Designing a minibinder for the Amycolatopsis tail completion protein gp17

The target is tail completion protein gp17, from Amycolatopsis.

Target sequence: MILEHHDAIRALLAPLPFYDGQVPAKPTYPYRVVYFDTGTESGTKLEGSSDRAEFRFQITSVAESPQGVAIVADAARSKLIDATPVVPGRVCTRIDHETAIPVRANEEVTNPNTDLHPMYAVDTYHFSSFAG

Starting binder sequence: SKEEKAFKTFLLPMQEGLDWLKRKKKENGGKISKEDIKDFLDFISSLIRNYKNNPEFFYKMIPQ

Predicted complex (target, then binder):
Amino acid sequence: MILEHHDAIRALLAPLPFYDGQVPAKPTYPYRVVYFDTGTESGTKLEGSSDRAEFRFQITSVAESPQGVAIVADAARSKLIDATPVVPGRVCTRIDHETAIPVRANEEVTNPNTDLHPMYAVDTYHFSSFAG
Amino acid sequence: SKEEKAFKTFLLPMQEGLDWLKRKKKENGGKISKEDIKDFLDFISSLIRNYKNNPEFFYKMIPQ
């Protein structure tokens, strides 16, 4: 069930490039990373089936400048906000944008091309999934 | 090839920048500000420089 919902999010992001949870060492810019939570199940779980599940995922957008981060983040937002994930045998709600962490410098990394820190922002998205 | 995949992947952020500029135009009543043009050009310049310096990073991205 988790994998099917993760697959649906990957499909919604097309054709945007991204890394899925892992970024190669010595990254270059720009890029985005998807972190998919394992989700929670609720509602009729005690009846021997999962009638409702809640999923959250994060997208970290990384670039050399705050404006670059905004451009990268905006692309993913345009694909995801109010889109409906398609999962066989499930009915999903539209994706909601829950929170955004402001654009910040990653002070633990120095970009060797600029001698500056790369910038990033984190967007959290949420949707619900129901047995169809 | 790896080189072809890297180049095709590199073109995708370039299109993201163009689409962003189109959305800014819509938000601004059909007008593109000098500031938005500068932000777009800086993004593209950064993208080109990073691709030249490390094309391998681009071919490892998951194309969709």
């Amino acid at each position: 069930m988790i994998l099917e919902h993760h697959d649906a999010i990957r499909a919604l992001l097309a054709p945007l490039p991204f890394y899925d949870g892992q970024v190669p060492a010595k990254p270059t810019y720009p890029y985005r990373v998807v972190y998919f939570d394992t989700g929670t199940e609720s509602g009729t779980k005690l009846e021997g089936s999962s009638d409702r599940a809640e999923f959250r995922f994060q997208i970290t957008s990384v670039a050399e400048s705050p404006q670059g981060v905004a451009i990268v983040a905006d692309a993913a937002r345009s694909k995801l906000i109010d889109a409906t994930p398609v999962v066989p045998g499930r009915v999903c709600t539209r994706i909601d944008h829950e929170t955004a962490i402001p654009v910040r410098a990653n002070e633990e990394v120095t970009n060797p091309n600029t001698d500056l820190h790369p910038m990033y922002a984190v967007d959290t998205y949420h949707f619900s999934s129901f047995a169809g | 090839s790896k080189e072809e995949k890297a180049f095709k992947t590199f073109l995708l952020p370039m299109q993201e920048g163009l689409d962003w500029l189109k959305r800014k135009k819509k938000e601004n009543g059909g007008k593109i500000s000098k500031e938005d043009i500068k932000d777009f050009l800086d993004f593209i310049s950064s993208l080109i420089r990073n691709y030249k310096n490390n094309p391998e990073f681009f071919y490892k991205m998951i194309p969709q």

Every structure and outcome here is a computational prediction, and none has been tested in the laboratory.

1. We begin with valine in place of the binder's Ile62, and the design ranks about level with the start. Both residues lie against the target's Phe18 and share a backbone hydrogen bond with it, so this loop position seems able to spare a carbon. The starting design remains the incumbent, our best so far.

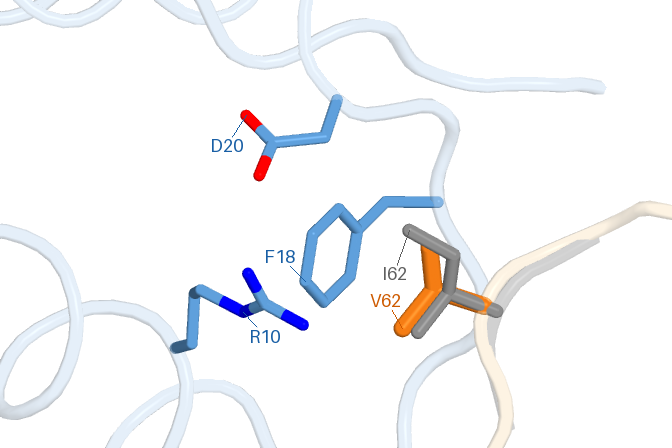
Valine in place of Ile62 near the target's Arg10, Phe18 and Asp20, with the old side chain gray, the new one orange and target residues blue. Only one of the repeated predictions is pictured each time, with dashes for its possible hydrogen bonds; only those that persist from model to model count as bonds in the text.

2. Tyrosine in place of Asn50, together with glutamate in place of Ile62, is predicted to destabilize the complex severely. In the incumbent, Asn50 in helix 2 hydrogen-bonds to the target's Thr28, Glu64 and the backbone of Tyr29. The variant cannot be placed reliably on the target, so we have no new contacts to read. Either replacement could be responsible, and neither is kept.

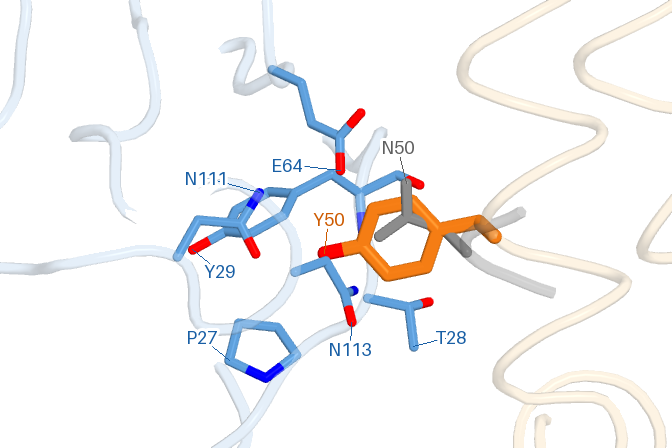
Tyrosine in place of Asn50, with the target's Pro27, Thr28, Tyr29, Glu64, Asn111 and Asn113.

3. With serine in place of Asn53, predicted binding is essentially unchanged. Either small polar side chain in helix 2 can hydrogen-bond to the target's Asn113, which probably explains the tie. The incumbent stays.

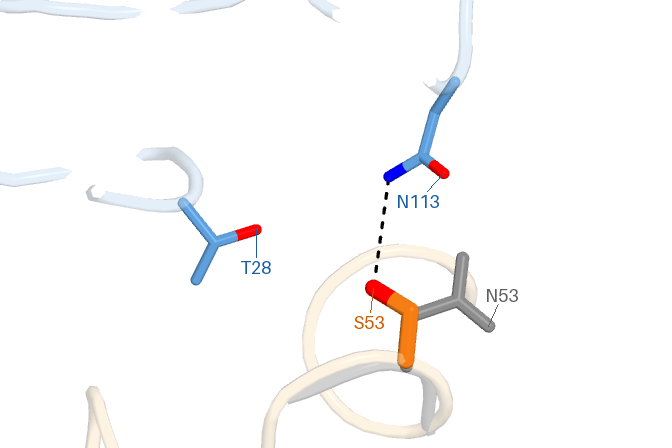
Serine in place of Asn53, beside the target's Thr28 and Asn113.

4. Now take phenylalanine in place of Asn50, on its own. It is expected to reduce affinity sharply, and again the binder finds no trustworthy position on the target. A phenyl ring is bulky and cannot reproduce the hydrogen bonds of asparagine's amide. Since tyrosine here also accompanied a collapse, we can infer that the site suits a compact polar group. We keep Asn50.

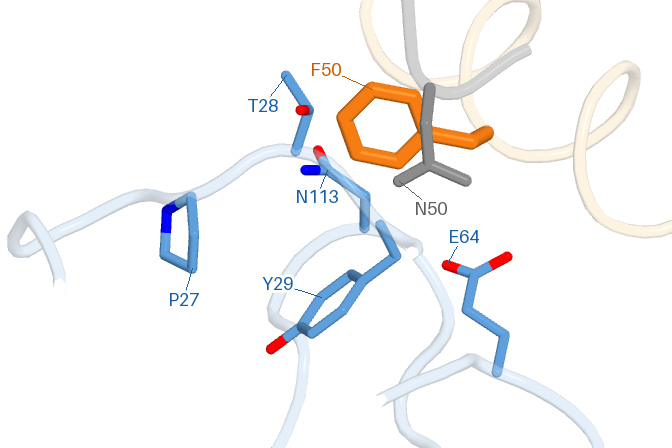
Phenylalanine in place of Asn50, with the target's Pro27, Thr28, Tyr29, Glu64 and Asn113.

5. This round puts leucine in place of Phe58 and isoleucine in place of Lys60, and the pair ranks far lower. In helix 3, Phe58 rests on the target's Thr28, while Lys60 only grazes Tyr19 and Pro24. Neither new residue holds a lasting contact, and the binder's Phe57 loses its backbone hydrogen bond to the target's Tyr19. The helix appears to sit less well, though we cannot divide the blame. Both replacements are dropped.

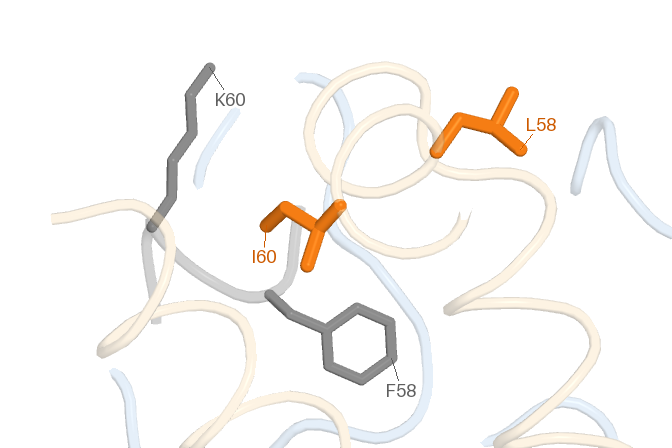
Leucine in place of Phe58 and isoleucine in place of Lys60, with the old binder laid onto the new pose and no target residue near enough to draw.

6. Valine in place of Thr9, along with phenylalanine in place of Pro13, is predicted to stabilize the complex. Both sit in helix 1. Valine settles on the target's Pro17, which threonine hardly reaches, and phenylalanine keeps Pro13's contact with Pro17 while extending to Pro30. The binder's Phe58 now meets that Pro30 too. Proline rings are good partners for nonpolar side chains, and removing a proline may also steady the binder's helix. The credit belongs to the pair, which gives us a new incumbent.

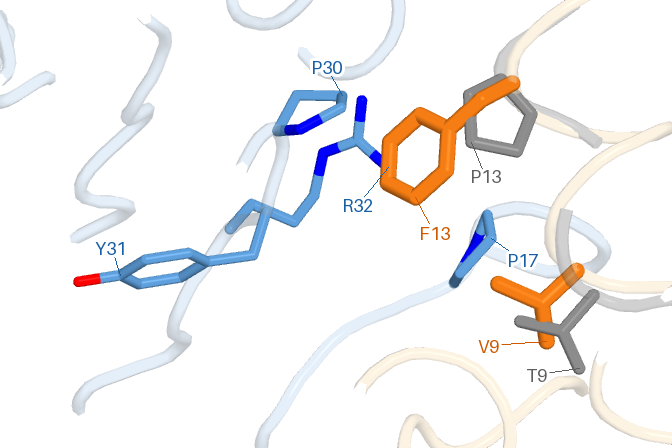
Phenylalanine in place of Pro13 and valine in place of Thr9, with the target's Pro17, Pro30, Tyr31 and Arg32.

7. Next come lysine in place of Arg23 and proline in place of Ile62, which leave expected affinity about where it is. In helix 1, lysine preserves arginine's salt bridge to the target's Asp74 and adds a hydrogen bond to Ser78. Proline, having no backbone NH, gives up the hydrogen bond to the target's Phe18 and only brushes that region. The effects may cancel, or both may be small. Neither is carried forward.

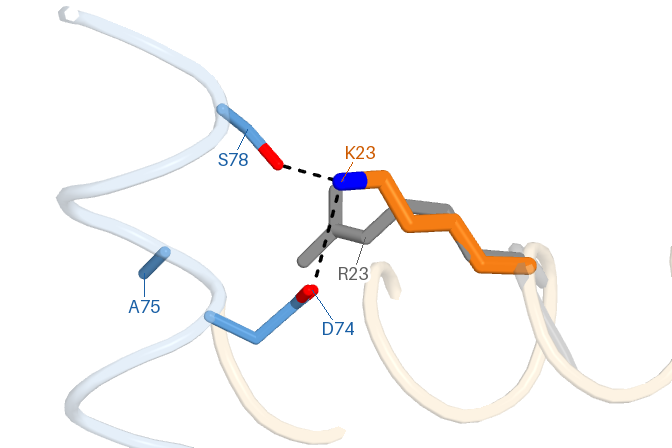
Lysine in place of Arg23, near the target's Asp74, Ala75 and Ser78.

8. Tyrosine in place of Leu12 is neither superior nor inferior by the score. From helix 1, the ring covers the same target residues as leucine, Pro15 and Pro17. The extra bulk finds no new partner, and the incumbent stands.

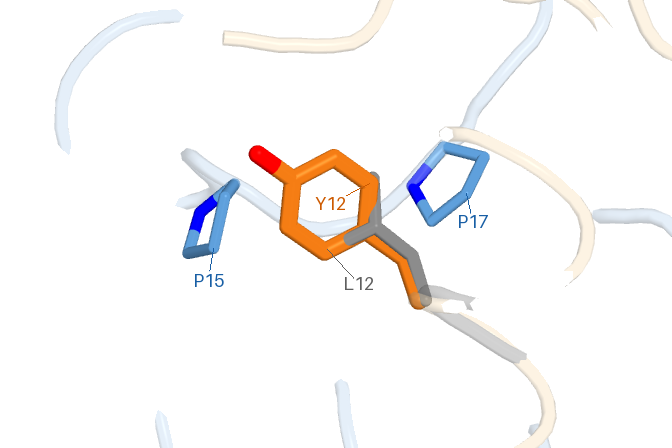
Tyrosine in place of Leu12, next to the target's Pro15 and Pro17.

9. Combine tyrosine in place of Leu12 with lysine in place of Phe58, and the design is predicted to diminish binding. Tyr12 makes the same contacts as before and was neutral alone, which points to the lysine. Phe58 lies against the target's Thr28 and Pro30, whereas lysine merely skims Tyr19. Neighboring Phe57 also slips off the target's Val23 and Tyr31, suggesting that the ring at 58 helps position it. We discard the pair.

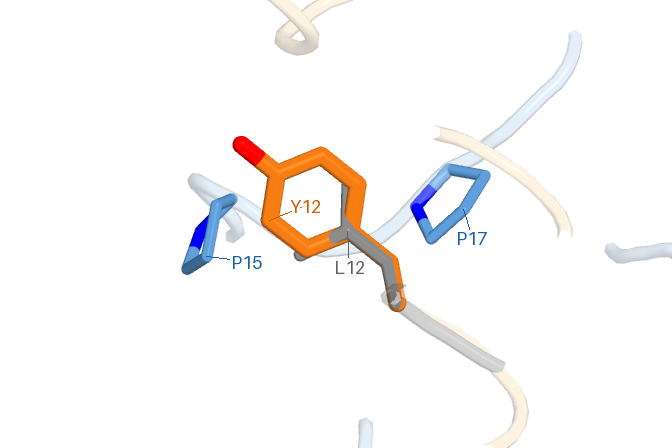
Tyrosine in place of Leu12 in the double variant, with the target's Pro15 and Pro17.

10. Alanine in place of the binder's Gly17 ranks about the same as the incumbent. Alanine generally favors a helix more than glycine does, but both residues make only glancing contact with the target's Ile71. The added methyl group earns no place in the design.

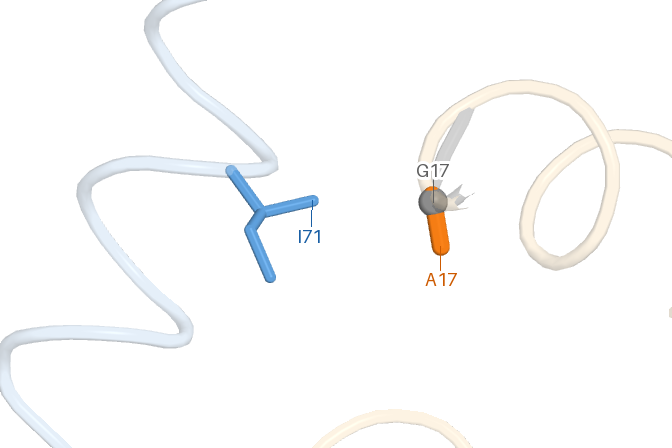
Alanine in place of Gly17, near the target's Ile71.

11. What about glycine in place of Arg49? Predicted stability hardly moves. Helix 2 loses a salt bridge to the target's Glu64, and glycine offers no contact in return. That ion pair apparently contributes little, perhaps because water competes for both charges. With nothing gained, Arg49 stays.

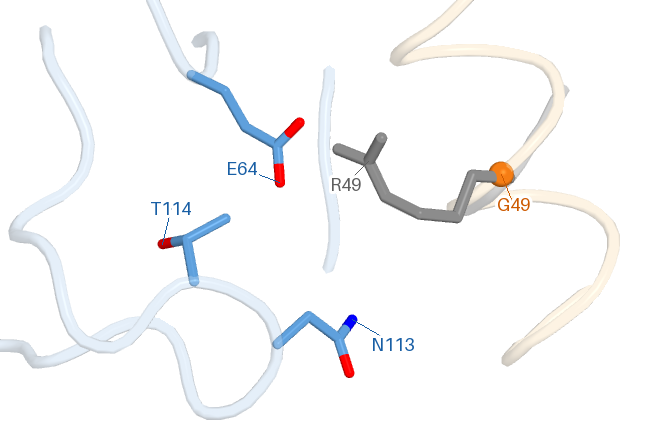
Glycine in place of Arg49, with the target's Glu64, Asn113 and Thr114.

12. Glutamine in place of Arg23, paired with tyrosine in place of Phe43, also leaves predicted binding level. Glutamine forfeits the salt bridge to the target's Asp74. In helix 2, tyrosine retains phenylalanine's contacts with the target's Pro30 and Ile71 but loses Gly68 and Val72. The contacts alone do not explain why these losses cost so little. The incumbent is unchanged.

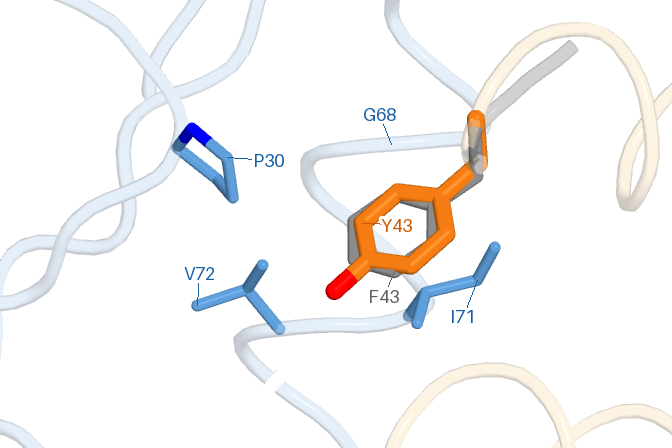
Tyrosine in place of Phe43, among the target's Pro30, Gly68, Ile71 and Val72.

13. Here we have threonine in place of Val9 and aspartate in place of Met61, and the design roughly ties by the score. Threonine now holds the target's Pro17 as valine does. Met61, in the binder's terminal loop, spreads across the target's Pro17, Phe18, Tyr19 and Tyr31. Aspartate keeps only Phe18, adding a backbone hydrogen bond to it, and sits near the like charge of the target's Asp20. New contacts from the binder's Lys60 may compensate. The tie hints that valine was the lesser part of round 6, but does not isolate it. Val9 and Met61 remain.

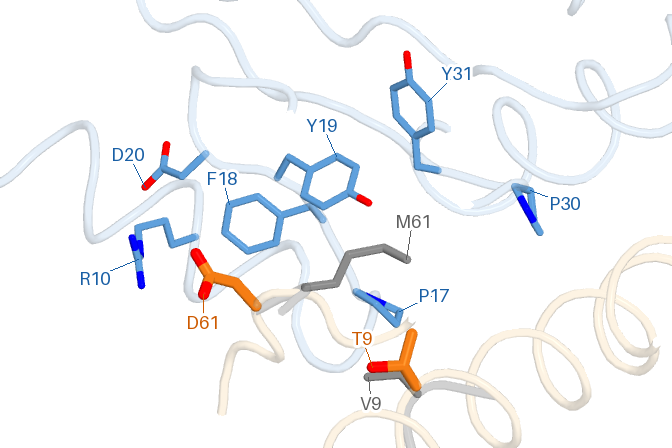
Aspartate in place of Met61 and threonine in place of Val9, with the target's Arg10, Pro17, Phe18, Tyr19, Asp20, Pro30 and Tyr31.

14. Glutamate in place of Phe58 is inferior by the score. Phenylalanine's contacts with the target's Thr28 and Pro30 vanish, and glutamate finds no stable partner. The binder's Phe57 also loses the target's Val23 and its backbone hydrogen bond to Tyr19. Charges of either sign have now fared poorly here, consistent with a need for a nonpolar ring. Phe58 stays.

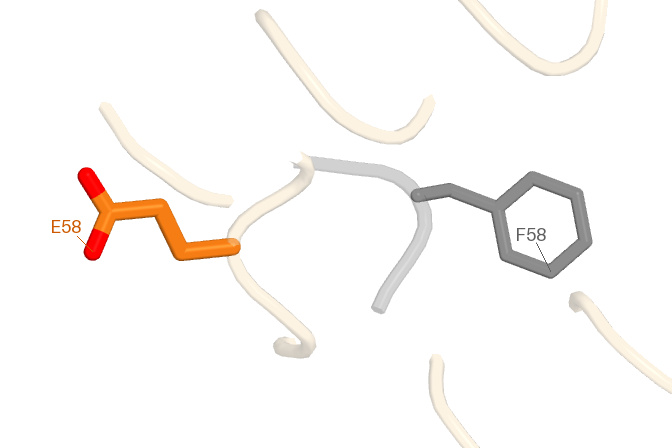
Glutamate in place of Phe58, with the old binder laid onto the new pose and no target residue within drawing range.

15. Moving one position back, methionine in place of Phe57 makes no clear difference to expected affinity. Phe57 hydrogen-bonds through the backbone with the target's Tyr19 and nestles among Tyr19, Val23, Pro24, Pro27, Thr28 and Tyr31. Methionine keeps just Pro24 and Thr28. The contacts do not account for the tie, which warns us against judging a residue by how much it touches. We retain the incumbent.

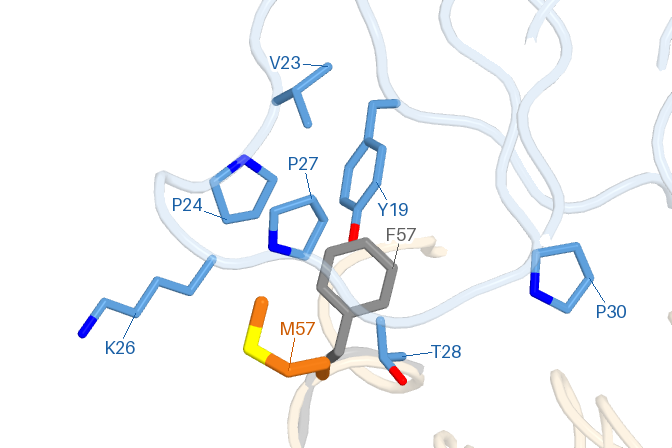
Methionine in place of Phe57, with the target's Tyr19, Val23, Pro24, Lys26, Pro27, Thr28 and Pro30.

16. Isoleucine in place of Pro63 is predicted to boost binding. Proline in this terminal loop scarcely meets the target's Pro15 and Leu16, whereas isoleucine rests properly on Pro15. Its longer nonpolar side chain and freer backbone plausibly improve the fit, even though the binder's Asn50 and Phe58 shed some contacts. This design becomes the incumbent.

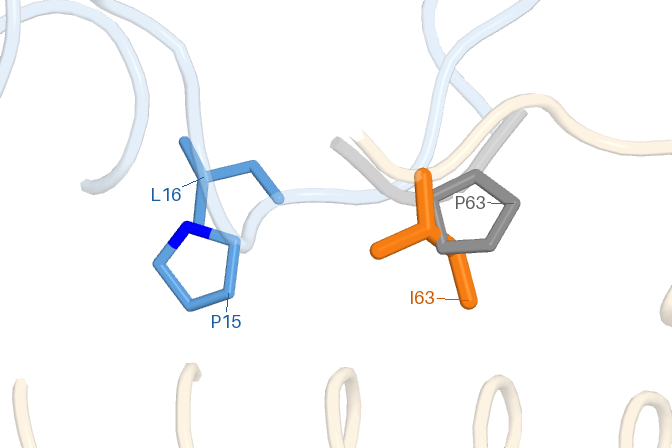
Isoleucine in place of Pro63, beside the target's Pro15 and Leu16.

17. Tyrosine in place of Val9, with tyrosine in place of Phe58, is predicted to destabilize the complex greatly. Tyr9 largely loses valine's hold on the target's Pro17. Tyr58 keeps phenylalanine's contact with the target's Thr28 and even adds a hydrogen bond to the backbone of Tyr29. The ring may be too large at 9, or the hydroxyl awkward at 58, but the contacts do not explain so large a fall. Neither replacement is kept.

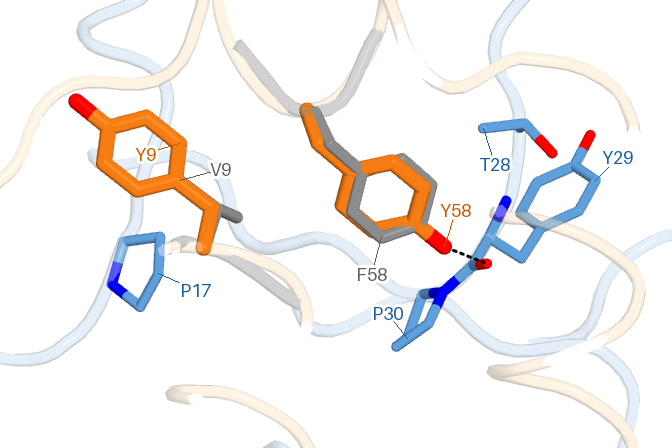
Tyrosine in place of both Phe58 and Val9, with the target's Pro17, Thr28, Tyr29 and Pro30.

The best design overall comes from round 16 and ranks far higher than the start, with a confidently predicted interface. It carries valine in place of Thr9, phenylalanine in place of Pro13 and isoleucine in place of Pro63.

Final binder sequence: SKEEKAFKVFLLFMQEGLDWLKRKKKENGGKISKEDIKDFLDFISSLIRNYKNNPEFFYKMIIQ

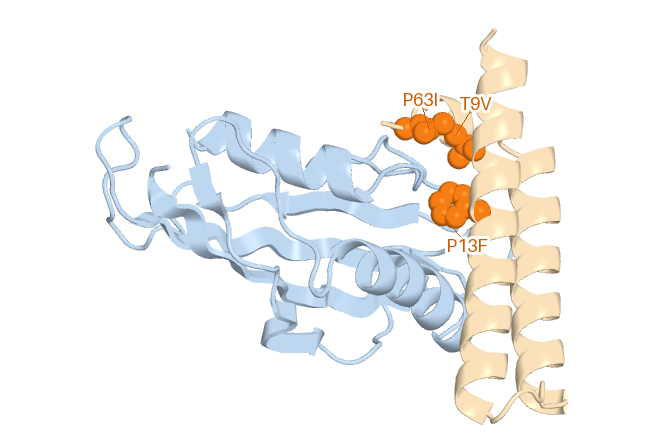
The whole final complex, with the target pale blue, the binder pale orange and the side chains that differ from the start as orange spheres.

So what does this target want? The predictions favor nonpolar cover for its loop prolines: the binder's Val9, Leu12 and Phe13 over Pro17, Phe13 reaching to Pro30, and Ile63 on Pro15. They favor a compact hydrogen-bonding asparagine at binder position 50, facing the target's Thr28, Tyr29 and Glu64, and phenylalanine at 58 against Thr28.

The modelled interface also includes the binder's Trp20 and Phe43 on the target helix bearing Ile71, and a salt bridge from the binder's Glu16 to the target's Arg32, though Trp20 and Glu16 were never varied. Binder positions 23, 49, 53, 57, 61 and 62 accept the changes seen in the tied rounds, so neither a salt bridge nor a broad contact is necessarily essential.

The predictions argue most clearly against an aromatic ring at 50 or a charge at 58. They also disfavor leucine at 58 combined with isoleucine at 60, and tyrosines at 9 and 58 together.